# Reading an Interface Swap by Swap: A Minibinder on a GIY-YIG Domain

The target is a GIY-YIG domain-containing protein from the bacterium Dehalococcoides mccartyi. Domains of this family are best known from nucleases, enzymes that cut DNA. The binder is a minibinder of 91 residues.

Target sequence: MEVPACDYYQIKIADSGVKCIAVNGKSAQHFSRPVTLNKLPRLYVVKNVRDIYYVGITTQSITSRLQSGFSAQGEQGYHGYKWKTLDSAELLIWCFPDSTAEQMEAIEGELAYYVRKTTKNWPLFQMEIHFHKATEEERRIARSILDQCLE

Starting binder sequence: MKPEIDEEDLKKFEKFIEELQKSVPFKVEEIKPGGRKSYFEANLKLNPNRTIRLKMYPSEKSGDLRIGVTDNGDRDFSIEDEIEKLVRFLN

Predicted starting complex, target first:
Amino acid sequence: MEVPACDYYQIKIADSGVKCIAVNGKSAQHFSRPVTLNKLPRLYVVKNVRDIYYVGITTQSITSRLQSGFSAQGEQGYHGYKWKTLDSAELLIWCFPDSTAEQMEAIEGELAYYVRKTTKNWPLFQMEIHFHKATEEERRIARSILDQCLE
Amino acid sequence: MKPEIDEEDLKKFEKFIEELQKSVPFKVEEIKPGGRKSYFEANLKLNPNRTIRLKMYPSEKSGDLRIGVTDNGDRDFSIEDEIEKLVRFLN
């Protein structure tokens, strides 16, 4: 399994939600395919130039996932993303069209663990990290993604 | 996809905690279902000032473990490293 291409977004965060301002170094006002497709496994990382803030996976379109994380107000114990207090961030997204849910969970867990091992901190706005048995291939993918995040 | 935890999940979680306890000293507080039976959780009291919460989520494969860690305070690489090793060993 190869590491898919990253879609590198720059976003602004406001009371009204998340606004896209660039993708891959070019001005853009909207998220676009493939990150907007439903039922497409993806891993995403929220960061700035220095710090990794959050690691997540979803099969929802990135637009729907962000809306869910930002609109939560503690109903049923869900308080949403802690990184919603930021003014801006980089949002890096890898779409894995052929991955299973268990493969995505394993990659997410290994990535969060490697962030902690490498930077000596959990992703700064992470509330929980997951441990799942991972294949050597899944571990390699997670390390490759971390390397991209630290470039 | 298994939507709810069952007695087999509880036994797996208990065994995981027993194995972890061989490497890291802690006292186990109550193991109980959470999230409308979407996981089991346990608080591990490492010392009077430090408690971490473990969760075990259901898995479609009976041998697979998915362990969540919530830490209320400072991170502790030693217990997380042992969790990583044990998840690899027990699956």

The site combines helices, a strand and nearby loops. The target's helices supply acidic residues (E102, E105, E108, E110) and basic ones (R116, K117, R139), along with Y113. Its strand runs through I129, H130 and F131, with W122 and E128 in neighboring loops. The binder answers with strands 3 and 4, helix 2 and the loops around them. Its I67 and V69 pair backbone to backbone with target F131 and I129.

No one has measured binding here: the structures and the effects described are both computed, by a model that predicts structure. Every swap below is made in the binder. The template is the design each variant is built from and compared with.

## 1. G68I/R75I

What happens when two isoleucines arrive at once, one in strand 4 and one in a loop? G68 has only slight contact with target E128, I129 and H130. R75 hydrogen-bonds to target N121 and rests against it. Does extra greasy surface help?

Prediction: the variant is predicted to bind worse, so the template stays. I68 now lies against E128 and H130, but I75 has only marginal contact with R116, and the bond to N121 is gone. A likely reason is that isoleucine cannot replace arginine's polar contact, though the pair does not show which swap matters more.

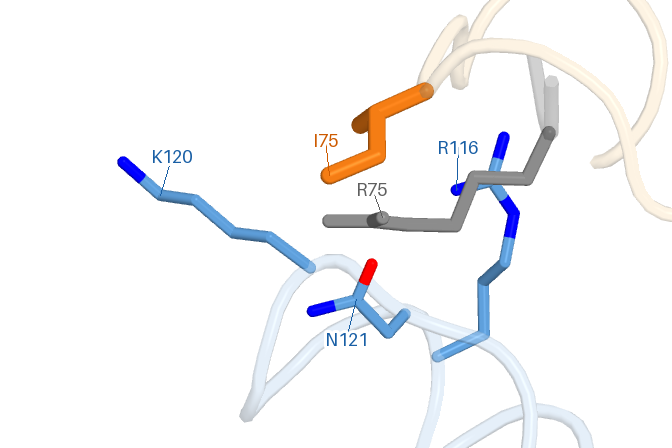
The R75I swap, with the old side chain in gray, the new one in orange and target residues R116, K120 and N121 in blue; the old binder is laid onto the new pose. The close-ups each come from a single predicted structure, whose polar contacts are dashed; only those that persist from model to model count as bonds in the text.

## 2. R66E/E80N

Can a charge be reversed in strand 4 while another is removed from helix 2? R66 forms a salt bridge with target E105 and also touches H130 and H132. E80 forms a salt bridge with target R116, hydrogen-bonds to W122 and contacts F131.

Prediction: a large predicted loss; the template is unchanged. The model gives no trustworthy placement for the variant, so there are no new contacts to read. Charge offers a plausible reason: E66 would face acidic E105, and N80 has no charge to offer R116. The two effects cannot be separated.

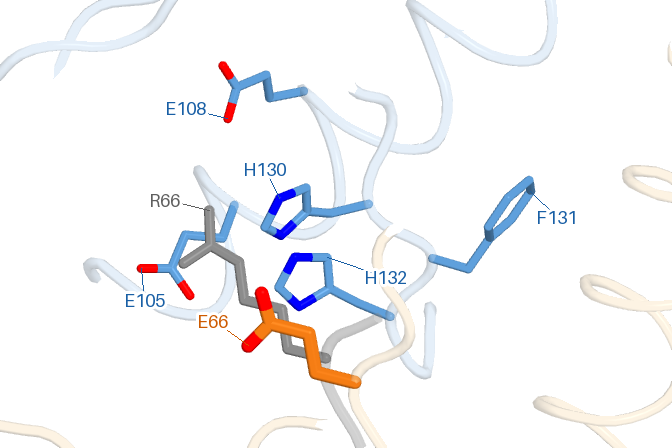
The R66E swap, shown with target residues E105, E108, H130, F131 and H132.

## 3. R66Q/D81L

Suppose the charge at 66 is removed rather than reversed. R66 still begins with its salt bridge to target E105 and its contacts with the two histidines. In helix 2, D81 hydrogen-bonds to target Y113 and forms salt bridges with R116 and K117. Are glutamine and leucine adequate stand-ins?

Prediction: affinity is predicted to be much lower, and the template carries on as before. Again the binding pose is too uncertain to list contacts. Both swaps discard a charge that had opposite-charge partners, which may explain the drop, but the shares of blame are unknown.

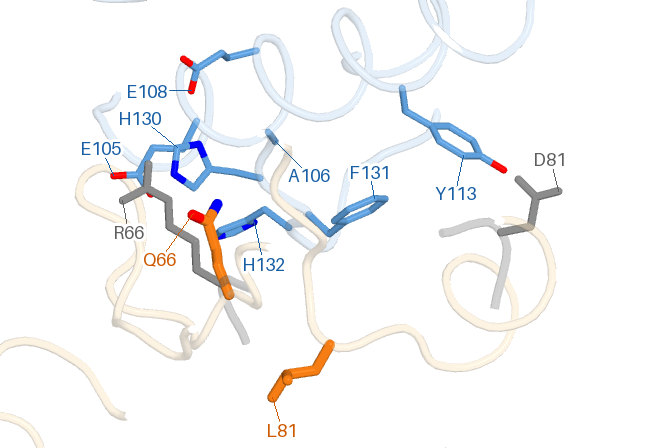
The R66Q and D81L swaps, shown with target residues E105, A106, E108, Y113, H130, F131 and H132; the variant is laid onto the earlier design's pose.

## 4. I83W

Here is a single swap, so the answer belongs to one position. I83, in helix 2, rests against target F131. Would a large aromatic side chain make more of that neighbor?

Prediction: the variant is predicted to bind far worse, and the template is kept. No reliable arrangement at the interface emerges. The likely problem is size: tryptophan is much bulkier than isoleucine and may not fit the space beside F131.

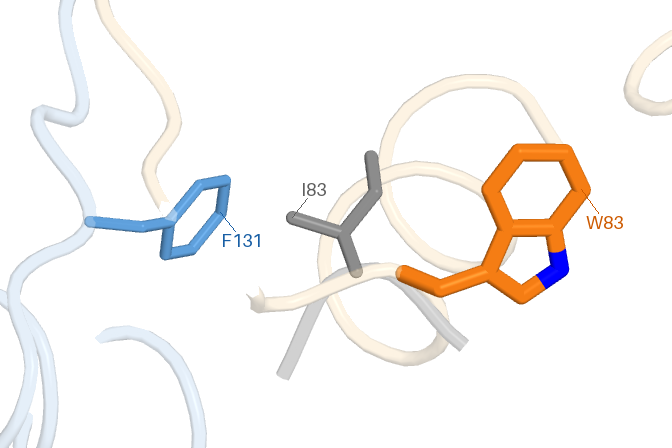
The I83W swap, shown with target residue F131.

## 5. R75W

What if the loop arginine becomes tryptophan, with nothing else altered? R75 hydrogen-bonds to target N121 and lies against it.

Prediction: a large predicted loss, and the template does not change. The model does not settle on a dependable pose, so W75's contacts remain unknown. One inference is that a bulky, mostly nonpolar ring poorly replaces a flexible, charged side chain here.

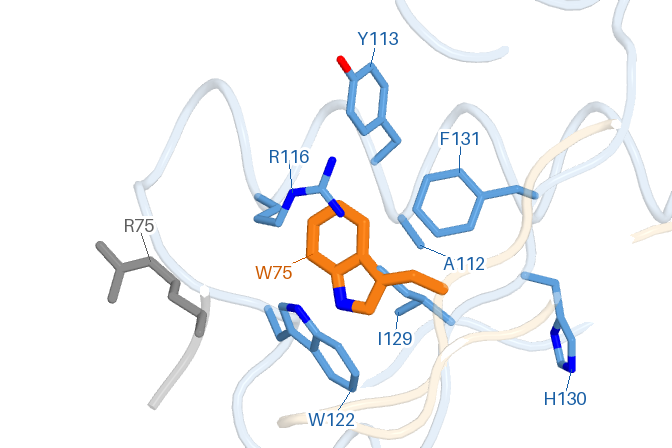
The R75W swap, shown with target residues A112, Y113, R116, W122, I129, H130 and F131; the variant is laid onto the earlier design's pose.

## 6. K61H/G68R

Could a new positive charge at 68 make up for a weaker one at 61? K61, in a loop, has a salt bridge and close contact with target E102. G68, in strand 4, only grazes E128, I129 and H130.

Prediction: affinity is predicted to be lower, so the template stands. R68 does gain a salt bridge with E128, and R66 gains one with E102. But H61 moves to A101, K55 gives up its own salt bridge with E128, and Y57 trades its hydrogen bond to E128 for one to H130. Perhaps R68 competes for an acidic partner that was already in use.

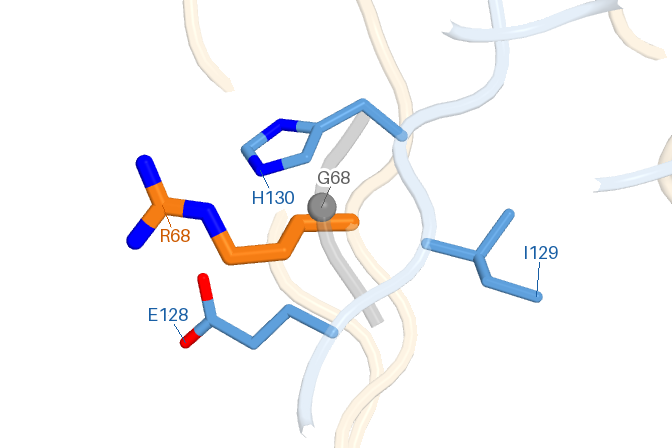
The G68R swap, shown with target residues E128, I129 and H130.

## 7. D81S/R88E

Now two charged positions in helix 2 change together. D81 bonds to target Y113 and forms salt bridges with R116 and K117. R88 forms a salt bridge with E110 but also sits near R139, a like charge. What does the exchange cost?

Prediction: essentially no change in predicted affinity; the template is retained. S81 keeps only faint contact with Y113. E88 forms a salt bridge with R139, lies against K133 and hydrogen-bonds to the backbone of A134. The new charge pairing at 88 may offset what is lost at 81, but neither swap is tested alone.

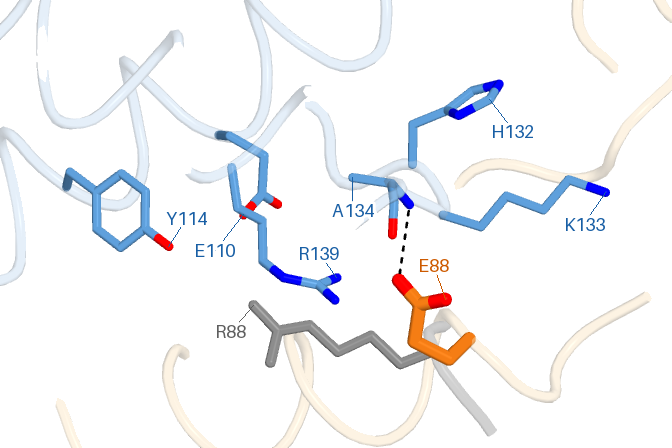
The R88E swap, shown with target residues E110, Y114, H132, K133, A134 and R139.

## 8. I67N/E80V

What if a nonpolar residue turns polar while a charged one turns nonpolar? I67, in strand 4, pairs through its backbone with target F131. E80, in helix 2, has its salt bridge with R116, its bond to W122 and contact with F131.

Prediction: a large predicted loss, leaving the template in place. The predicted pose is too unsure to show what replaces these contacts. Valine cannot form a salt bridge with R116, which probably contributes; the part played by N67 is unclear.

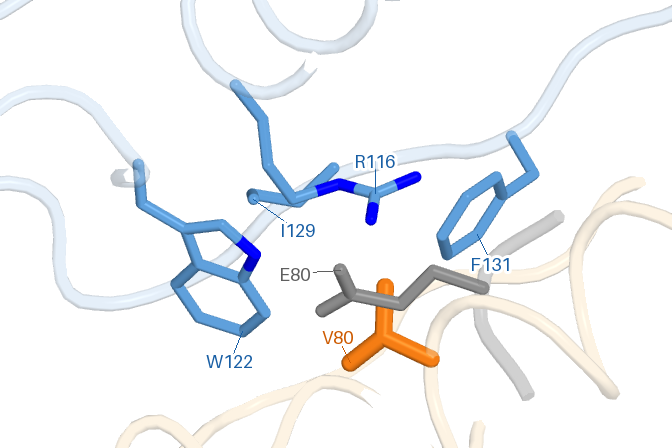
The E80V swap, shown with target residues R116, W122, I129 and F131.

## 9. L90V

Can a residue that does not touch the target matter? L90 lies in the loop at the binder's end, with no steady target contact. The swap to valine trims it slightly.

Prediction: a predicted gain, and this variant becomes the new template. V90 does not touch the target either. Elsewhere, D71 comes to rest on target M127, while R66 loses its close contact with E105 and H130. These shifts do not explain the gain, and its cause stays open.

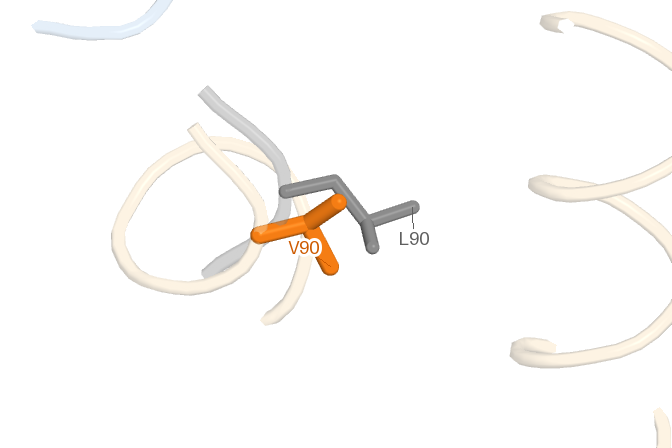
The L90V swap; no target residue is close enough to be drawn.

## 10. E80D/D81E

If both charges are kept but the side-chain lengths are exchanged, is anything lost? E80 has a salt bridge with target R116, a bond to W122 and contact with F131. D81 bonds to Y113 and forms salt bridges with R116 and K117.

Prediction: the variant is predicted to bind far worse, so the L90V template remains. Both new residues still form salt bridges with R116, but the bonds to W122 and Y113 disappear, as does the link to K117. D71 also loses its contacts with W122 and M127. It seems that charge alone is not enough and length matters too, at one or both positions.

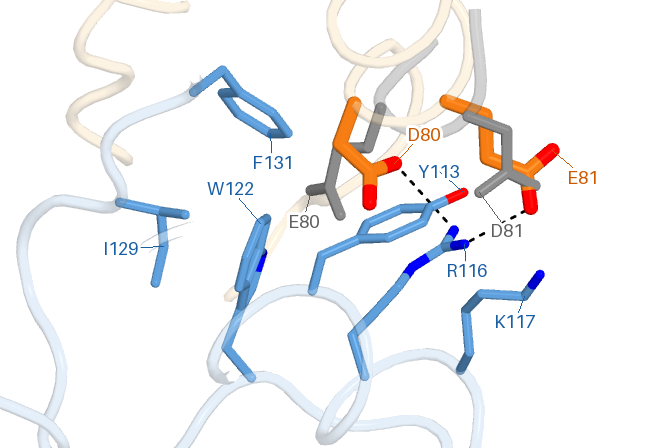
The E80D and D81E swaps, shown with target residues Y113, R116, K117, W122, I129 and F131.

## 11. V69G/E80W

What if strand 4 loses a side chain while helix 2 gains a very large one? V69 touches target W122 and F131 and pairs through its backbone with I129. E80 holds R116 and W122 by polar contacts.

Prediction: a large predicted loss; the template is not replaced. No pose is firm enough to interpret. Glycine gives up V69's nonpolar surface and tryptophan gives up E80's charge, so either could plausibly be responsible.

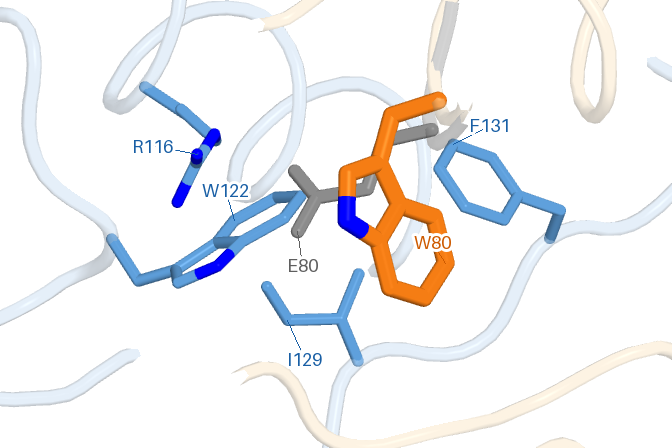
The E80W swap, shown with target residues R116, W122, I129 and F131.

## 12. L65E/G68L

Two swaps bracket the contact-rich R66. L65, in a loop, has slight contact with target F131, H132 and K133. G68, in strand 4, lightly meets E128, I129 and H130. Is there freedom at such lightly used positions?

Prediction: affinity is predicted to be much lower, and the template holds. The model offers no settled interface for this variant. A bulkier side chain at 68 may crowd the strand, but the introduced charge at 65 could equally be at fault.

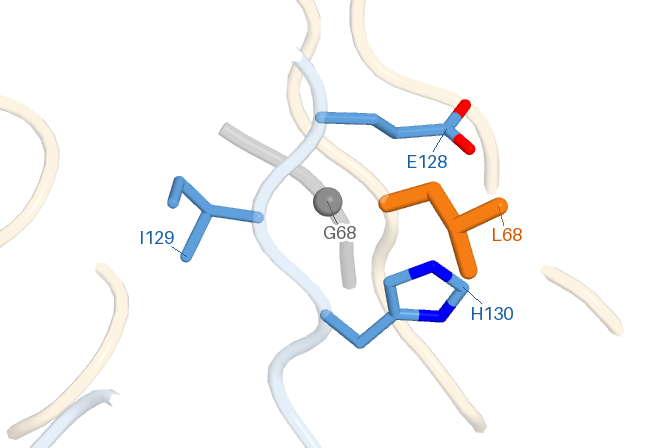
The G68L swap, shown with target residues E128, I129 and H130.

## 13. F77W/V87F

Does more aromatic surface on helix 2 pay off? F77 lies against target R116 and K120, while V87 touches F131 and H132. Both swaps enlarge the side chain.

Prediction: a predicted loss, so the template is kept. F87 holds its old contacts and adds K133. W77 turns to W122 and I129, while V69 and D71 lose contact with W122. The larger ring at 77 may be displacing these neighbors, though F87 cannot be cleared.

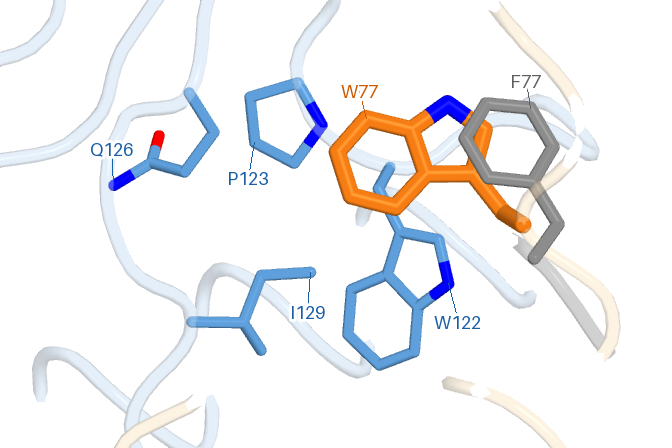
The F77W swap, shown with target residues W122, P123, Q126 and I129; the old binder is laid onto the new pose.

## 14. R75I/R88E

What happens when two arginines leave together? In the current template, R75 rests against target W122. R88 has its salt bridge with E110 and sits close to R139.

Prediction: the variant is predicted to bind far worse; the template survives. I75 has little hold on W122. E88 forms a salt bridge with R139 but gives up the one with E110, and D71 loses its contacts with M127. Losing arginine's reach and polarity at 75 may contribute, but the pair leaves the cause shared.

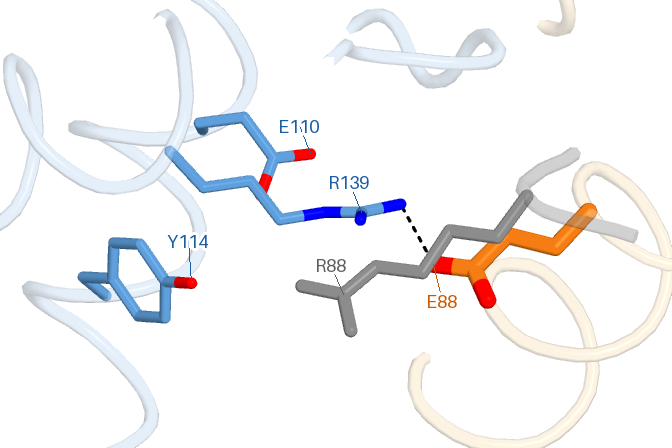
The R88E swap, shown with target residues E110, Y114 and R139.

## 15. Y57T/D71Q

How much rests on an aromatic in strand 3 and an acid in a loop? Y57 hydrogen-bonds to target E128 and lies against it. D71 touches W122 and M127 and pairs through its backbone with M127.

Prediction: a large predicted loss, with the template unchanged. T57 has no steady target contact, and Q71 has only a trace of contact with M127. Threonine is probably too small to replace tyrosine's contact, while the share due to Q71 is uncertain.

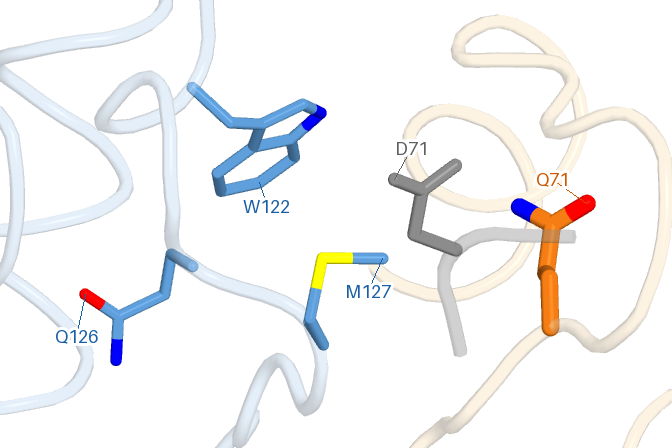
The D71Q swap, shown with target residues W122, Q126 and M127.

## 16. V69L/F77E

Now one nonpolar residue grows slightly and another becomes acidic. V69, in strand 4, touches target W122 and F131 and pairs through its backbone with I129. F77, in helix 2, lies against R116 and K120. Is a charge welcome there?

Prediction: a predicted gain, and this variant becomes the template. L69 preserves all of V69's contacts. E77 meets R116 and K117 and forms a salt bridge with K117. An acid among basic target residues is a reasonable explanation, but the gain belongs to the pair.

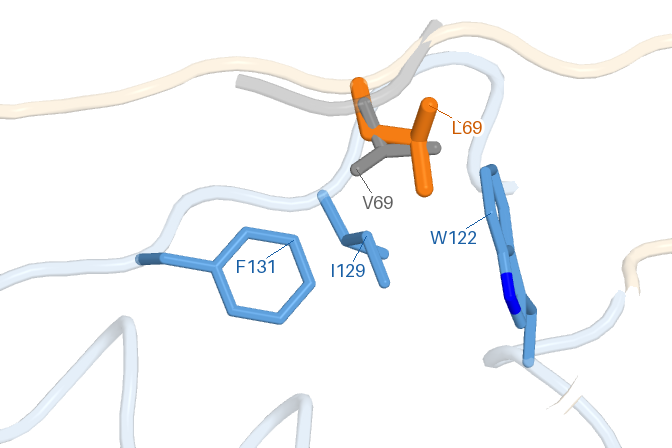
The V69L swap, shown with target residues W122, I129 and F131.

## 17. G68I

What does isoleucine at 68 do by itself? G68 still has only light contact with target E128, I129 and H130.

Prediction: the variant is predicted to bind far worse, so the template stays. I68 does gain contact with E128 and H130. Yet Y57 loses its hydrogen bond to E128 and its contact with H130, and K55 no longer lies against E128. The added side chain may be crowding out those better-placed residues.

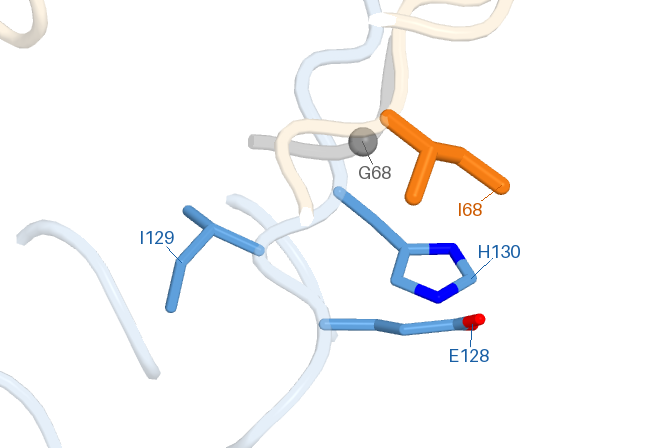
The G68I swap, shown with target residues E128, I129 and H130.

## 18. R66Y/N72Y

Can tyrosine do arginine's work in strand 4? R66 now forms salt bridges with target E105 and E108 and touches H130 and H132. N72, in a loop, has no steady target contact and also becomes tyrosine.

Prediction: affinity is predicted to be much lower, and the template is untouched. The interface cannot be read with confidence. Tyrosine lacks the positive charge that suits E105 and E108, a likely reason, although Y72 may add to the loss.

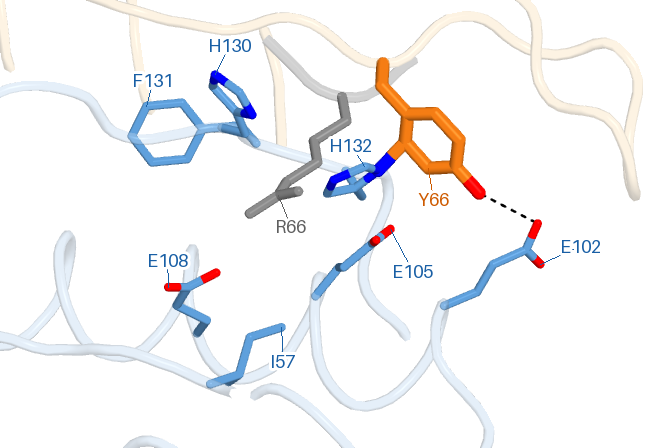
The R66Y swap, shown with target residues I57, E102, E105, E108, H130, F131 and H132.

## The best design

The best design is the template carrying L90V, V69L and F77E. It is predicted to bind far better than the starting binder.

Final binder sequence: MKPEIDEEDLKKFEKFIEELQKSVPFKVEEIKPGGRKSYFEANLKLNPNRTIRLKMYPSEKSGDLRIGLTDNGDRDESIEDEIEKLVRFVN

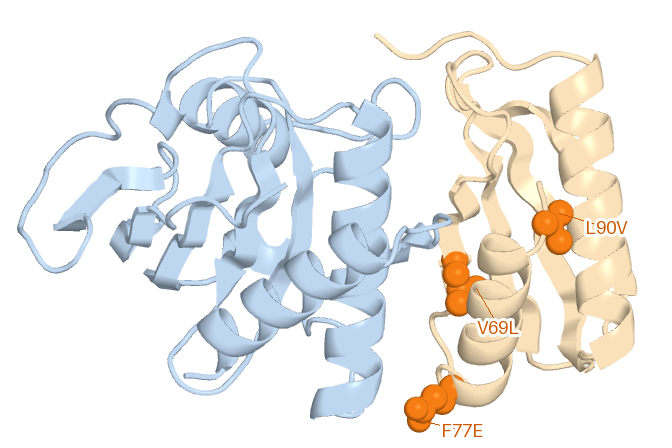
The whole final complex, with the target in pale blue, the binder in pale orange and the side chains that differ from the start as orange spheres.

## What this target wants from a binder

The predictions favor matching charge to each patch. Facing target E105 and E108, they favor arginine at 66: glutamate, glutamine and tyrosine all come with large predicted losses, though always beside a second swap. Facing R116 and W122, they favor glutamate at 80. Even aspartate there accompanies a large loss, again in a pair. An acid at 77 suits K117 and is part of a predicted gain.

Position 81 calls for more caution. Aspartate has good polar partners, but serine is tolerated when R88E comes with it. At 88, either charge can find a partner, and the result depends on the companion swap.

Along the target's strand, the predictions favor compact nonpolar residues: isoleucine at 83, and valine or leucine at 69. Tryptophan at 83 is clearly disfavored on its own. Glycine suits 68; isoleucine alone is costly there, and no larger side chain tried at that position helps. Tyrosine at 57 looks valuable beside E128, but its only test is shared with D71Q.

At 75, keep arginine: tryptophan alone brings a large predicted loss, and isoleucine appears only in losing pairs. Finally, L90V is a reminder that a residue without target contact can still shift the prediction, for reasons the contacts do not reveal.